# Meeting a Leucine Ridge Between Glutamines: A Binder Design Run Against a TfoX C-Terminal Domain

The target is the TfoX C-terminal domain-containing protein from Gimesia. Its binding site poses a mixed chemical problem. Val29, Val43, Ala44, Leu47 and Leu48 offer a greasy surface, but Gln28, Gln39, Gln51 and Gln52 lie among them, with polar groups that want partners. At one edge, the chain end brings Arg89, Ser90 and the acidic Glu91. A binder has to cover the nonpolar part without leaving the polar part unsatisfied.

Target sequence: MAADALQDSIPIEKLRNLGPKSAHWLQQVGIRTCGDLKQTGAVAAYLLVKQQQTRCSLNLLYALQGALTGVHWNQLTEKTRQQLRAEARSE

The starting design is a 94-residue minibinder that meets this site mainly with its β-strands.

Starting binder sequence: MVHIEFLMMSDKEAAFFRDMILDTMERFGMDDVKIFVLGKRKGDYREYLVVVRKKGSQTVLHSFTVRGRKKDIKKIRRRLKRKLERFLRRYRRQ

The predicted pose of the binder on its target:
């Protein structure tokens, strides 16, 4: 079994890096469990939330990536952050 | 196979966009992607976010929005098609 934060059935509000506000936003776009987040991906999830919540910041993007990879969001490298920002650009 | 998930829109809105997107993807030979189409309404305003993701890797290949008034929904669909085609021309060149 992977680390307890990565089980598919874990509700999104129980994941590290995510507070109640972020969890609520994710639930509004149909992301309710860790499994939903894994299937959606950090960048796509961020884009979906940002479209509905215009005050959503890049910190959510980093938090989602960290949650999926089992690290605290402040431990993401700048190279990783740069790659995430590039993928998150919308036209 | 191309899978489209429509979010925050009526079944009628989803149907209005579905065949155009699928036809466009087929014409360009595009396969193995998941597409999210997410709607936003505020009064007469309509906005649609399109996210094209590679299947199985979570990589976002492209995303864009189209906007307009409800009465101009056919123009919005036409713009969506054009933005999708522009991406597909670039992507298939690679």
């Amino acid at each position: 079994m992977a680390a307890d934060a990565l089980q598919d059935s874990i509700p999104i509000e129980k994941l590290r890096n995510l507070g109640p506000k972020s969890a609520h936003w994710l639930q509004q776009v149909g992301i309710r469990t860790c499994g939903d987040l894994k299937q959606t991906g950090a960048v796509a999830a961020y884009l979906l939330v940002k479209q509905q919540q215009t005050r959503c910041s890049l910190n959510l993007l980093y938090a989602l990536q960290g949650a999926l990879t089992g690290v605290h969001w402040n431990q993401l490298t700048e190279k990783t952050r740069q790659q995430l920002r590039a993928e998150a650009r919308s036209e | 196979m191309v899978h489209i998930e429509f979010l925050m829109m009526s079944d009628k809105e989803a149907a209005f966009f579905r065949d155009m997107i699928l036809d466009t993807m087929e014409r360009f030979g595009m396969d193995d992607v998941k597409i999210f189409v997410l709607g936003k309404r505020k009064g007469d305003y309509r906005e649609y976010l399109v996210v094209v993701r590679k299947k199985g890797s979570q990589t976002v290949l492209h995303s864009f929005t189209v906007r307009g008034r409800k009465k101009d929904i056919k123009k919005i669909r036409r713009r969506l098609k054009r933005k999708l085609e522009r991406f597909l021309r670039r992507y298939r060149r690679q």

Both the structures and the outcomes below were computed from predicted complexes, judged at the interface; nothing was measured, and whether any design truly binds is unknown.

## Step 1: Leu7 to Thr, Gly39 to Ser, Leu49 to Arg

In the starting design, the binder's Leu7 packed on the target's Leu48, and Leu49 covered Leu47, Leu48 and Gln51. Gly39 made a backbone hydrogen bond to Gln52. With all three mutations, the binder likely ranked far below the starting design, which remained the current lead. The model gave no reliable placement for the new side chains. A plausible reason is that a charged Arg suits the leucine surface poorly, though the three changes cannot be separated.

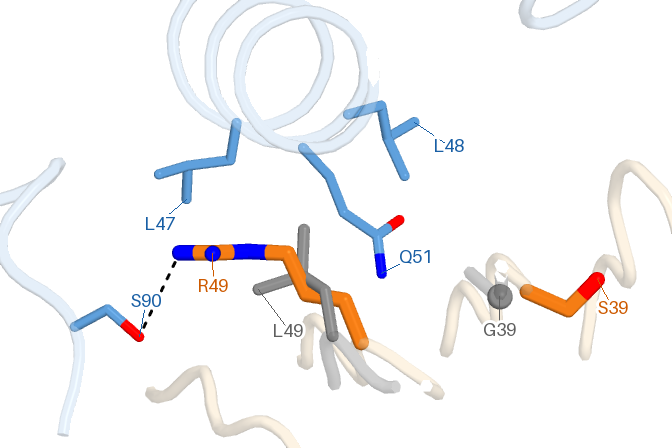
Close-up of Leu49 to Arg and Gly39 to Ser near the target's Leu47, Leu48, Gln51 and Ser90, with old side chains gray, new ones orange and target residues blue. The close-ups each come from a single predicted structure, whose polar contacts are dashed; a bond that most other predictions lack is treated as absent in the text.

## Step 2: Leu38 to Phe, Tyr48 to Leu, Phe64 to Leu

Leu38, on the second strand, packed on Leu48, Gln51 and Gln52 and made a backbone hydrogen bond to Gln51. Tyr48 only grazed Gln51, while Phe64 lay against Glu91. The triple variant was predicted to lose a great deal of affinity, so the lead did not change. Phe38 kept the old contacts and added Val29, but Leu64 had little hold on Glu91, and Phe36 lost its packing on Leu48. The bulkier Phe38 may have crowded its neighbor, but the mutations came together.

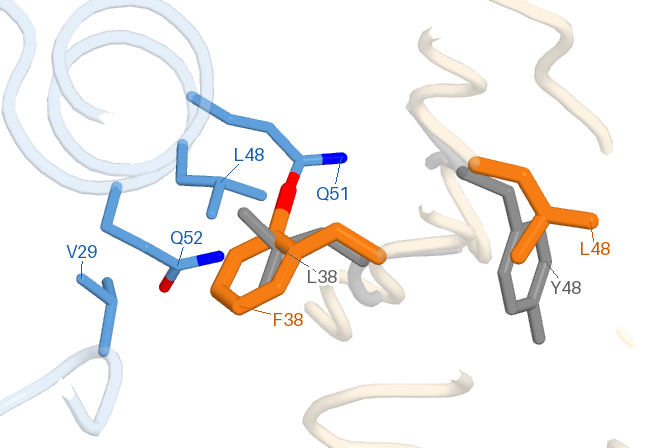
Close-up of Leu38 to Phe and Tyr48 to Leu near the target's Val29, Leu48, Gln51 and Gln52.

## Step 3: Phe36 to Asp, Arg53 to His, Thr65 to Lys

Phe36 packed on Leu48. The side chain of Arg53 hydrogen-bonded to the backbone of Gln39 and Thr40, and Thr65 paired backbone to backbone with Glu91. Once these mutations were considered together, binding was expected to decrease sharply relative to the current lead, which stayed in place. No trustworthy contacts could be read for the new residues. Placing an acidic Asp where an aromatic ring had met a leucine is one likely cause.

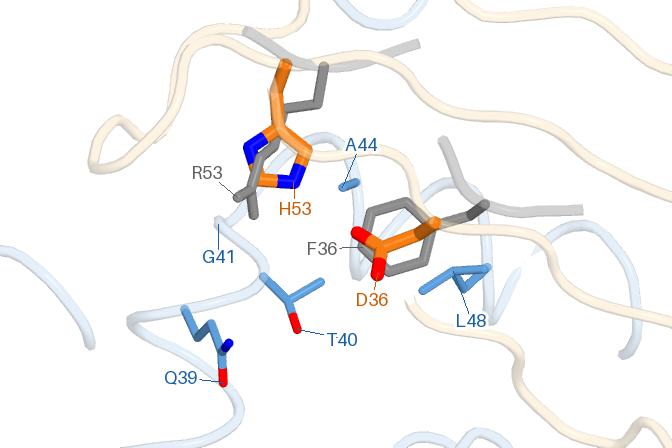
Close-up of Arg53 to His and Phe36 to Asp near the target's Gln39, Thr40, Gly41, Ala44 and Leu48.

## Step 4: Leu38 to Val, Ser63 to Gln

Leu38 had the contacts described in step 2. Ser63, on the fourth strand, hydrogen-bonded to Ser90 and to the backbone of Arg89, and paired through its own backbone with Glu91. With both mutations, the binder likely ranked below the current lead, which was kept. Val38 no longer reached Gln52. Gln63 packed on Leu47 and Ser90 and bonded to the backbone of Ala88 and Arg89, but its pairing with Glu91 was gone, as was the salt bridge from the binder's Arg90 to Glu91. Losing that charge pair may have contributed.

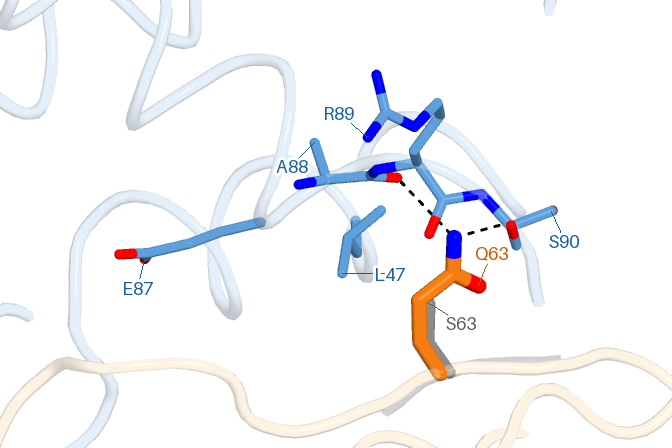
Close-up of Ser63 to Gln near the target's Leu47, Glu87, Ala88, Arg89 and Ser90.

## Step 5: Arg53 to His, Phe64 to Arg

Arg53 still held the backbone of Gln39 and Thr40, and Phe64 still packed on Glu91. The double variant was predicted to lose affinity by a wide margin, and the lead stood. Neither new side chain was placed with confidence, so the contacts do not explain the drop. His53 had now appeared in two poor combinations, never alone.

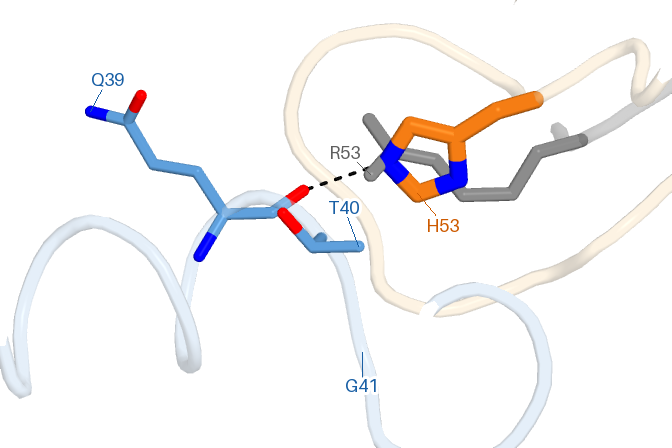
Close-up of Arg53 to His near the target's Gln39, Thr40 and Gly41.

## Step 6: Lys40 to Ile

Lys40 packed on Gln51, and its side chain hydrogen-bonded to that residue's backbone. With Ile there, binding was expected to decrease relative to the current lead, and Lys was retained. Ile40 still packed on Gln51 but has no polar group to replace the lost bond. Leu38 also lost its backbone bond to Gln51, while a new hydrogen bond from the binder's Glu47 to Gln51 evidently did not compensate.

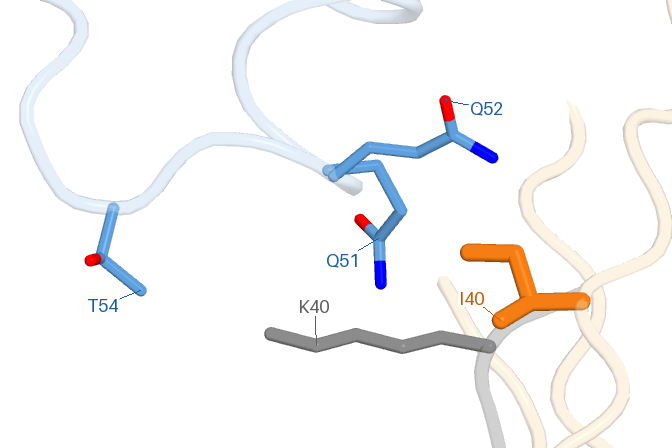
Close-up of Lys40 to Ile near the target's Gln51, Gln52 and Thr54.

## Step 7: Thr65 to Ser

Thr65 made its backbone pairing with Glu91 at the edge of the site. With Ser65, the binder likely ranked alongside the current lead, and the mutation was not carried forward. Ser65 sat only loosely near Ser90 and Glu91, without the modelled backbone bond. Ser is small and polar like Thr, which may be why the swap was tolerated.

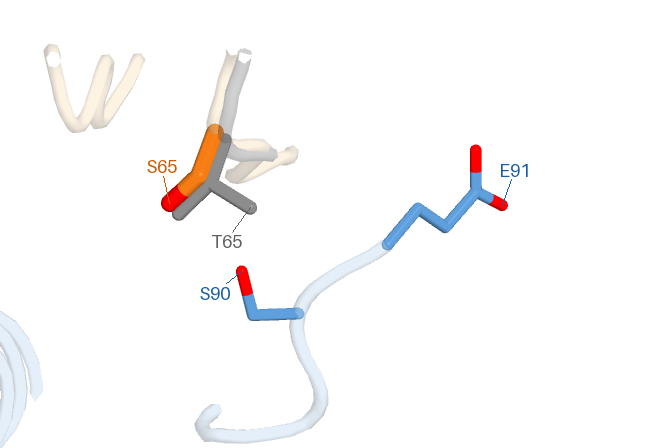
Close-up of Thr65 to Ser near the target's Ser90 and Glu91.

## Step 8: Met8 to Asn, Met30 to Leu, Leu38 to Arg

Met8 packed on Gln52, Met30 had no steady target contact, and Leu38 covered Leu48 and the two glutamines. The triple variant was predicted to lose much of its affinity, leaving the lead unchanged. The new side chains had no dependable positions. Arg38 would bring charge toward Leu48, a likely but unisolated problem.

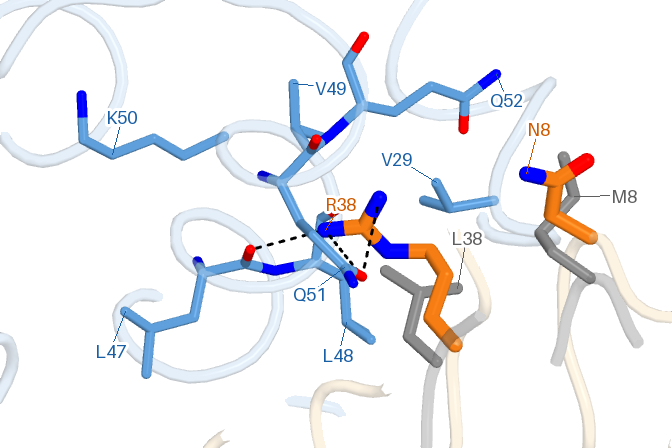
Close-up of Leu38 to Arg and Met8 to Asn near target residues including Val29, Leu48, Gln51 and Gln52.

## Step 9: Asp31 to Ser, Lys42 to Glu, Leu49 to Phe

Asp31 and Lys42 had no steady contact with the target; Leu49 packed on Leu47, Leu48 and Gln51. Once the three mutations were considered, binding was expected to increase relative to the current lead. Ser31, Glu42 and Phe49 were all carried forward. Phe49 touched the same three residues as Leu49, but the pose shifted: Met8 reached Gln28 and Val29, and Lys34 bonded to the backbone of Gln39. Phe36 lost Leu48, and Leu38 lost Gln51. These contacts do not show which mutation helped.

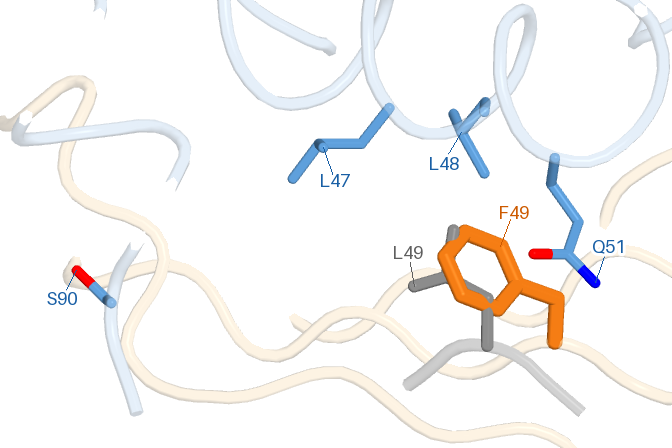
Close-up of Leu49 to Phe near the target's Leu47, Leu48, Gln51 and Ser90.

## Step 10: Leu38 to Ser

In the shifted pose, Leu38 packed on Val29, Leu48 and Gln52. With Ser38, the binder likely ranked below the current lead, which kept its Leu. Ser38 made only slight contact with Leu48 and Gln52. The smaller, polar side chain probably gave up useful nonpolar packing.

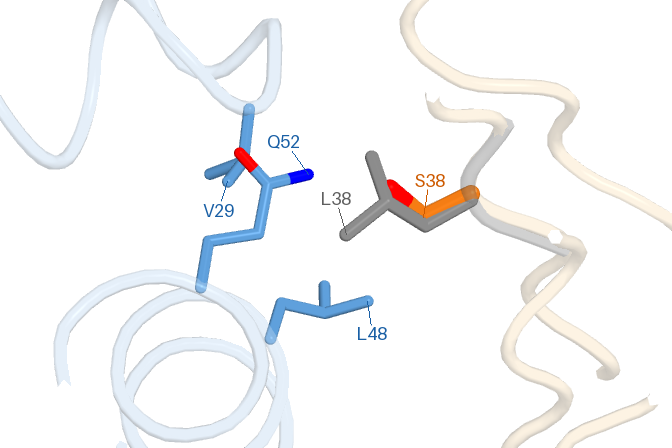
Close-up of Leu38 to Ser near the target's Val29, Leu48 and Gln52.

## Step 11: Arg53 to Ile

Arg53 still hydrogen-bonded to the backbone of Gln39 and Thr40. The Ile53 variant was predicted to gain affinity, and it became the current lead. Ile53 packed on Thr40 instead. Phe36 regained Leu48, Leu38 regained Gln51, and Gln58 bonded to the backbone of Gln39, while Met8 and Lys34 gave up the contacts gained in step 9. A nonpolar side chain may suit this spot better than a charged one.

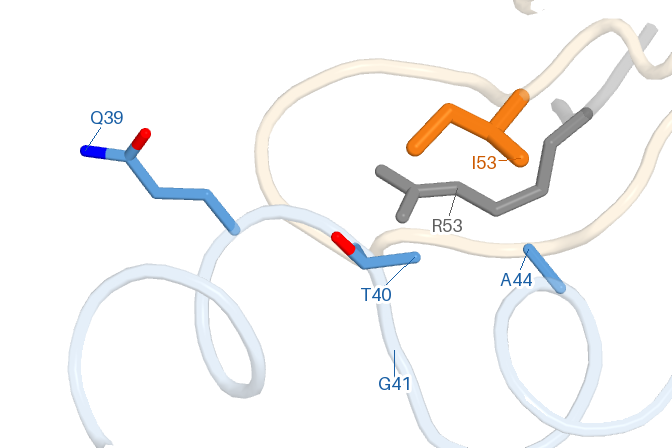
Close-up of Arg53 to Ile near the target's Gln39, Thr40, Gly41 and Ala44.

## Step 12: Leu38 to Ser, Phe49 to Leu

Leu38 now packed on Leu48, Gln51 and Gln52, and Phe49 on Leu47, Leu48 and Gln51. With the two mutations together, binding was expected to increase relative to the current lead, and both were carried forward. Ser38 made two hydrogen bonds to Gln51, one through its backbone, and Leu49 kept all of Phe49's contacts. Lys40 also recovered its hold on Gln51. Satisfying that polar glutamine may have helped, but Ser38 had fared worse in step 10, beside Phe49 and Arg53, so its value seems to depend on its surroundings.

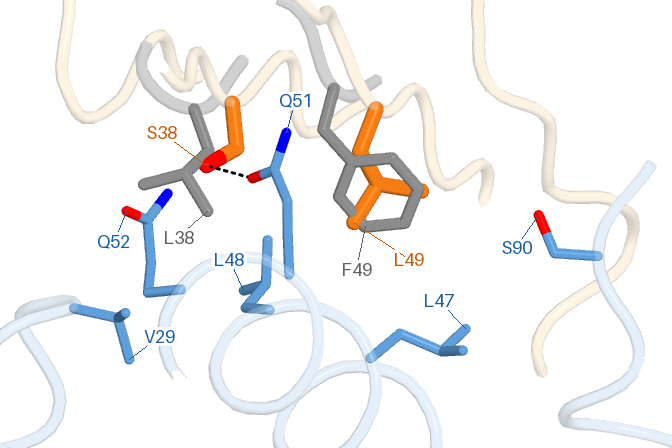
Close-up of Phe49 to Leu and Leu38 to Ser near target residues including Val29, Leu47, Leu48, Gln51 and Gln52.

## Step 13: Leu7 to Ile

Leu7 packed on Leu48. With Ile7, the binder likely ranked alongside the current lead, which kept Leu7. Ile7 touched both Val29 and Leu48, while Met8 lost Gln52. The two side chains are similar in size and equally nonpolar, which fits the small effect.

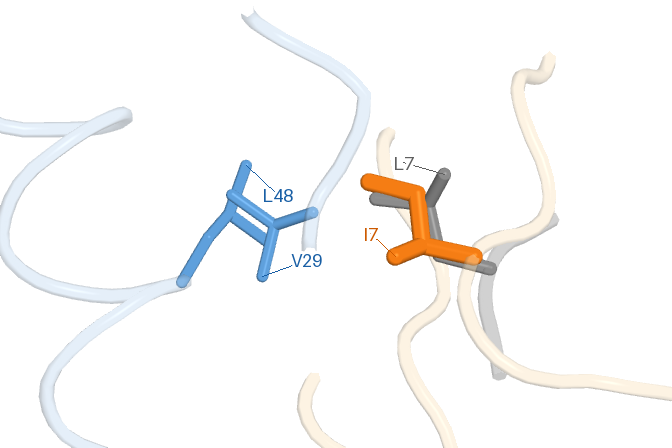
Close-up of Leu7 to Ile near the target's Val29 and Leu48.

## Step 14: Val51 to Trp, Val60 to Lys, Thr65 to Phe

Val51 packed on Ala44 and Leu47. Val60 packed on Val43, Ala44 and Glu87 and made a backbone hydrogen bond to Glu87, while Thr65 paired with Glu91. The triple variant was predicted to lose affinity heavily, and the lead was unchanged. None of the replacements could be placed confidently. Trp is far larger than Val and may not fit, though the combination hides each mutation's share.

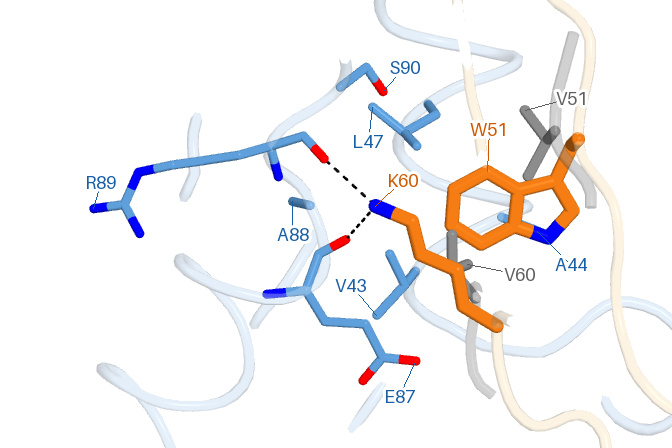
Close-up of Val60 to Lys and Val51 to Trp near target residues including Val43, Ala44, Leu47 and Glu87.

## Step 15: Leu49 to Pro, Gln58 to His, Arg90 to Ser

Leu49 packed on Leu47, Leu48 and Gln51. Gln58 packed on Gln39, Thr40 and Gly41 and bonded to the backbone of Gln39; Arg90 formed its salt bridge with Glu91. Once these mutations were considered, binding was expected to fall far below that of the current lead, which was kept. The pose shifted. Pro49 touched only Gln51 and Gln52, His58 kept just its hydrogen bond, and Ser90 of the binder touched nothing steadily. Lost leucine packing is a likely contributor.

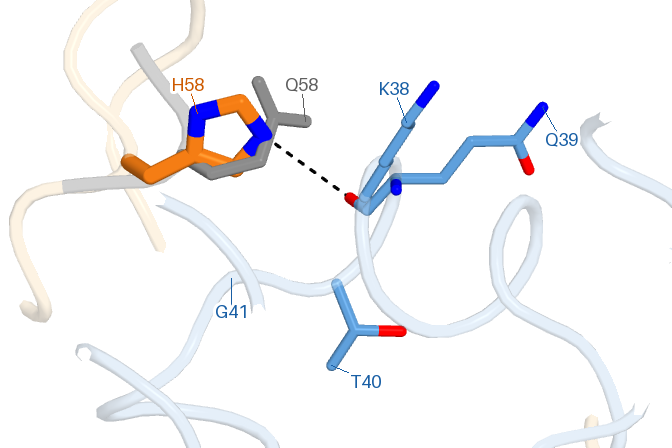
Close-up of Gln58 to His near the target's Lys38, Gln39, Thr40 and Gly41.

## Step 16: Val51 to Ile

Val51 packed on Ala44 and Leu47. With Ile51, the binder likely ranked alongside the current lead, and Val stayed. Ile51 added contact with Leu48, while Gln58 lost Gly41. One extra carbon on a nonpolar side chain is a mild change.

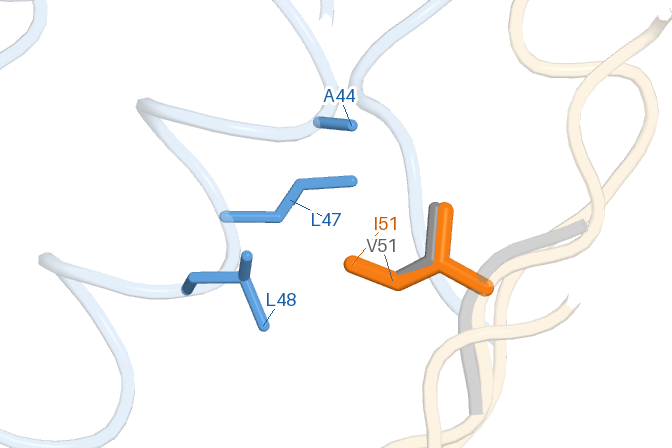
Close-up of Val51 to Ile near the target's Ala44, Leu47 and Leu48.

## Step 17: Asp11 to Pro, Leu80 to Ile

Both residues sat on the binder's helices, with no steady target contact. The double variant was predicted to keep the affinity of the current lead, and neither mutation was adopted. The new residues touched nothing either, consistent with the small effect.

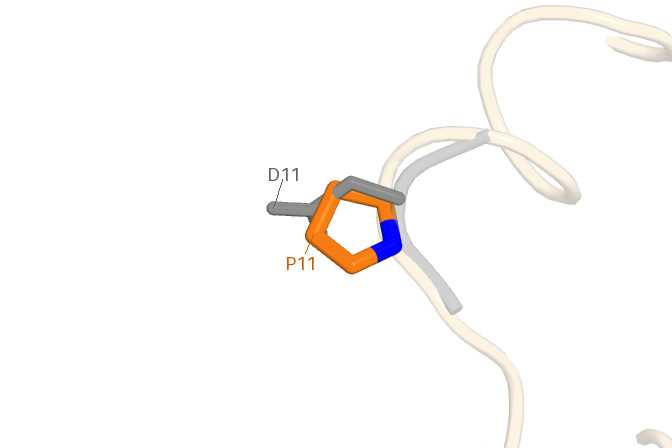
Close-up of Asp11 to Pro, with no target residue near enough to be drawn.

## Step 18: Ser38 to Gly, Tyr45 to Gly, Val51 to Ile

Ser38 made its two hydrogen bonds to Gln51, Tyr45 had no steady contact, and Val51 packed on Ala44 and Leu47. With all three mutations, binding was expected to stay level with the current lead, which was retained. Gly38 kept the backbone bond to Gln51, Ile51 again added Leu48, and Glu47 bonded to Gln51. That new bond may have offset the one lost with the Ser side chain.

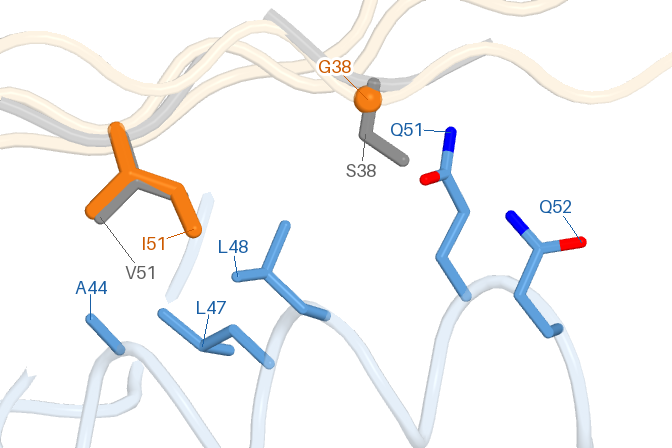
Close-up of Val51 to Ile and Ser38 to Gly near the target's Ala44, Leu47, Leu48, Gln51 and Gln52.

## Step 19: Leu7 to His, Leu49 to Trp, Gln58 to Asp

Leu7 packed on Leu48, Leu49 on Leu47, Leu48 and Gln51, and Gln58 on the Gln39 to Gly41 stretch. With these mutations, the binder likely ranked far below the current lead. No new contact could be assigned reliably. Polar His7 and bulky Trp49 both look ill suited to the leucines, but neither was tested alone.

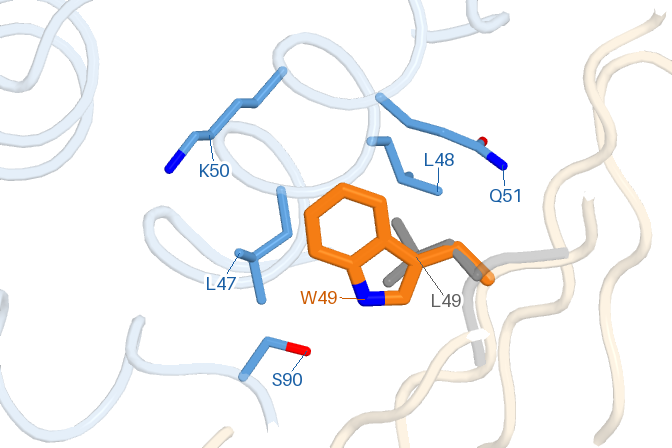
Close-up of Leu49 to Trp near the target's Leu47, Leu48, Lys50, Gln51 and Ser90.

## The final design

The best design was the one reached in step 12. It differs from the start by Asp31 to Ser, Leu38 to Ser, Lys42 to Glu and Arg53 to Ile, and was predicted to bind far better than the start.

Final binder sequence: MVHIEFLMMSDKEAAFFRDMILDTMERFGMSDVKIFVSGKREGDYREYLVVVIKKGSQTVLHSFTVRGRKKDIKKIRRRLKRKLERFLRRYRRQ

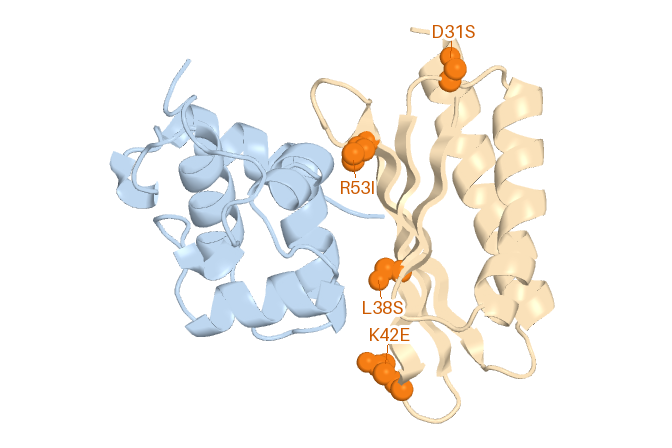
The whole final complex, with the target pale blue, the binder pale orange and the side chains that differ from the start as orange spheres.

## What this target wants from a binder

The predictions favor medium-sized nonpolar side chains over the target's leucines. Position 7 accepted Leu or Ile, and position 51 Val or Ile. At position 49, Leu and Phe both appeared in leading designs, while Arg, Pro and Trp appeared only in combinations that fared much worse. Position 53 favored Ile over Arg; His failed there only in company.

Around Gln51, polar partners matter. Lys40 is worth keeping, since Ile alone weakened the prediction. Position 38 depends on context: Ser did poorly beside Phe49 and Arg53 but well beside Leu49 and Ile53, where Gly was also tolerated in a combination.

At the target's chain end, the predictions support keeping Ser63 and Arg90 near Ser90 and Glu91, though their replacements were never isolated. Thr65 can become Ser. Gln58 and Val60 are also best left alone, with the same caution. Above all, avoid placing charge or excess bulk against the leucine surface.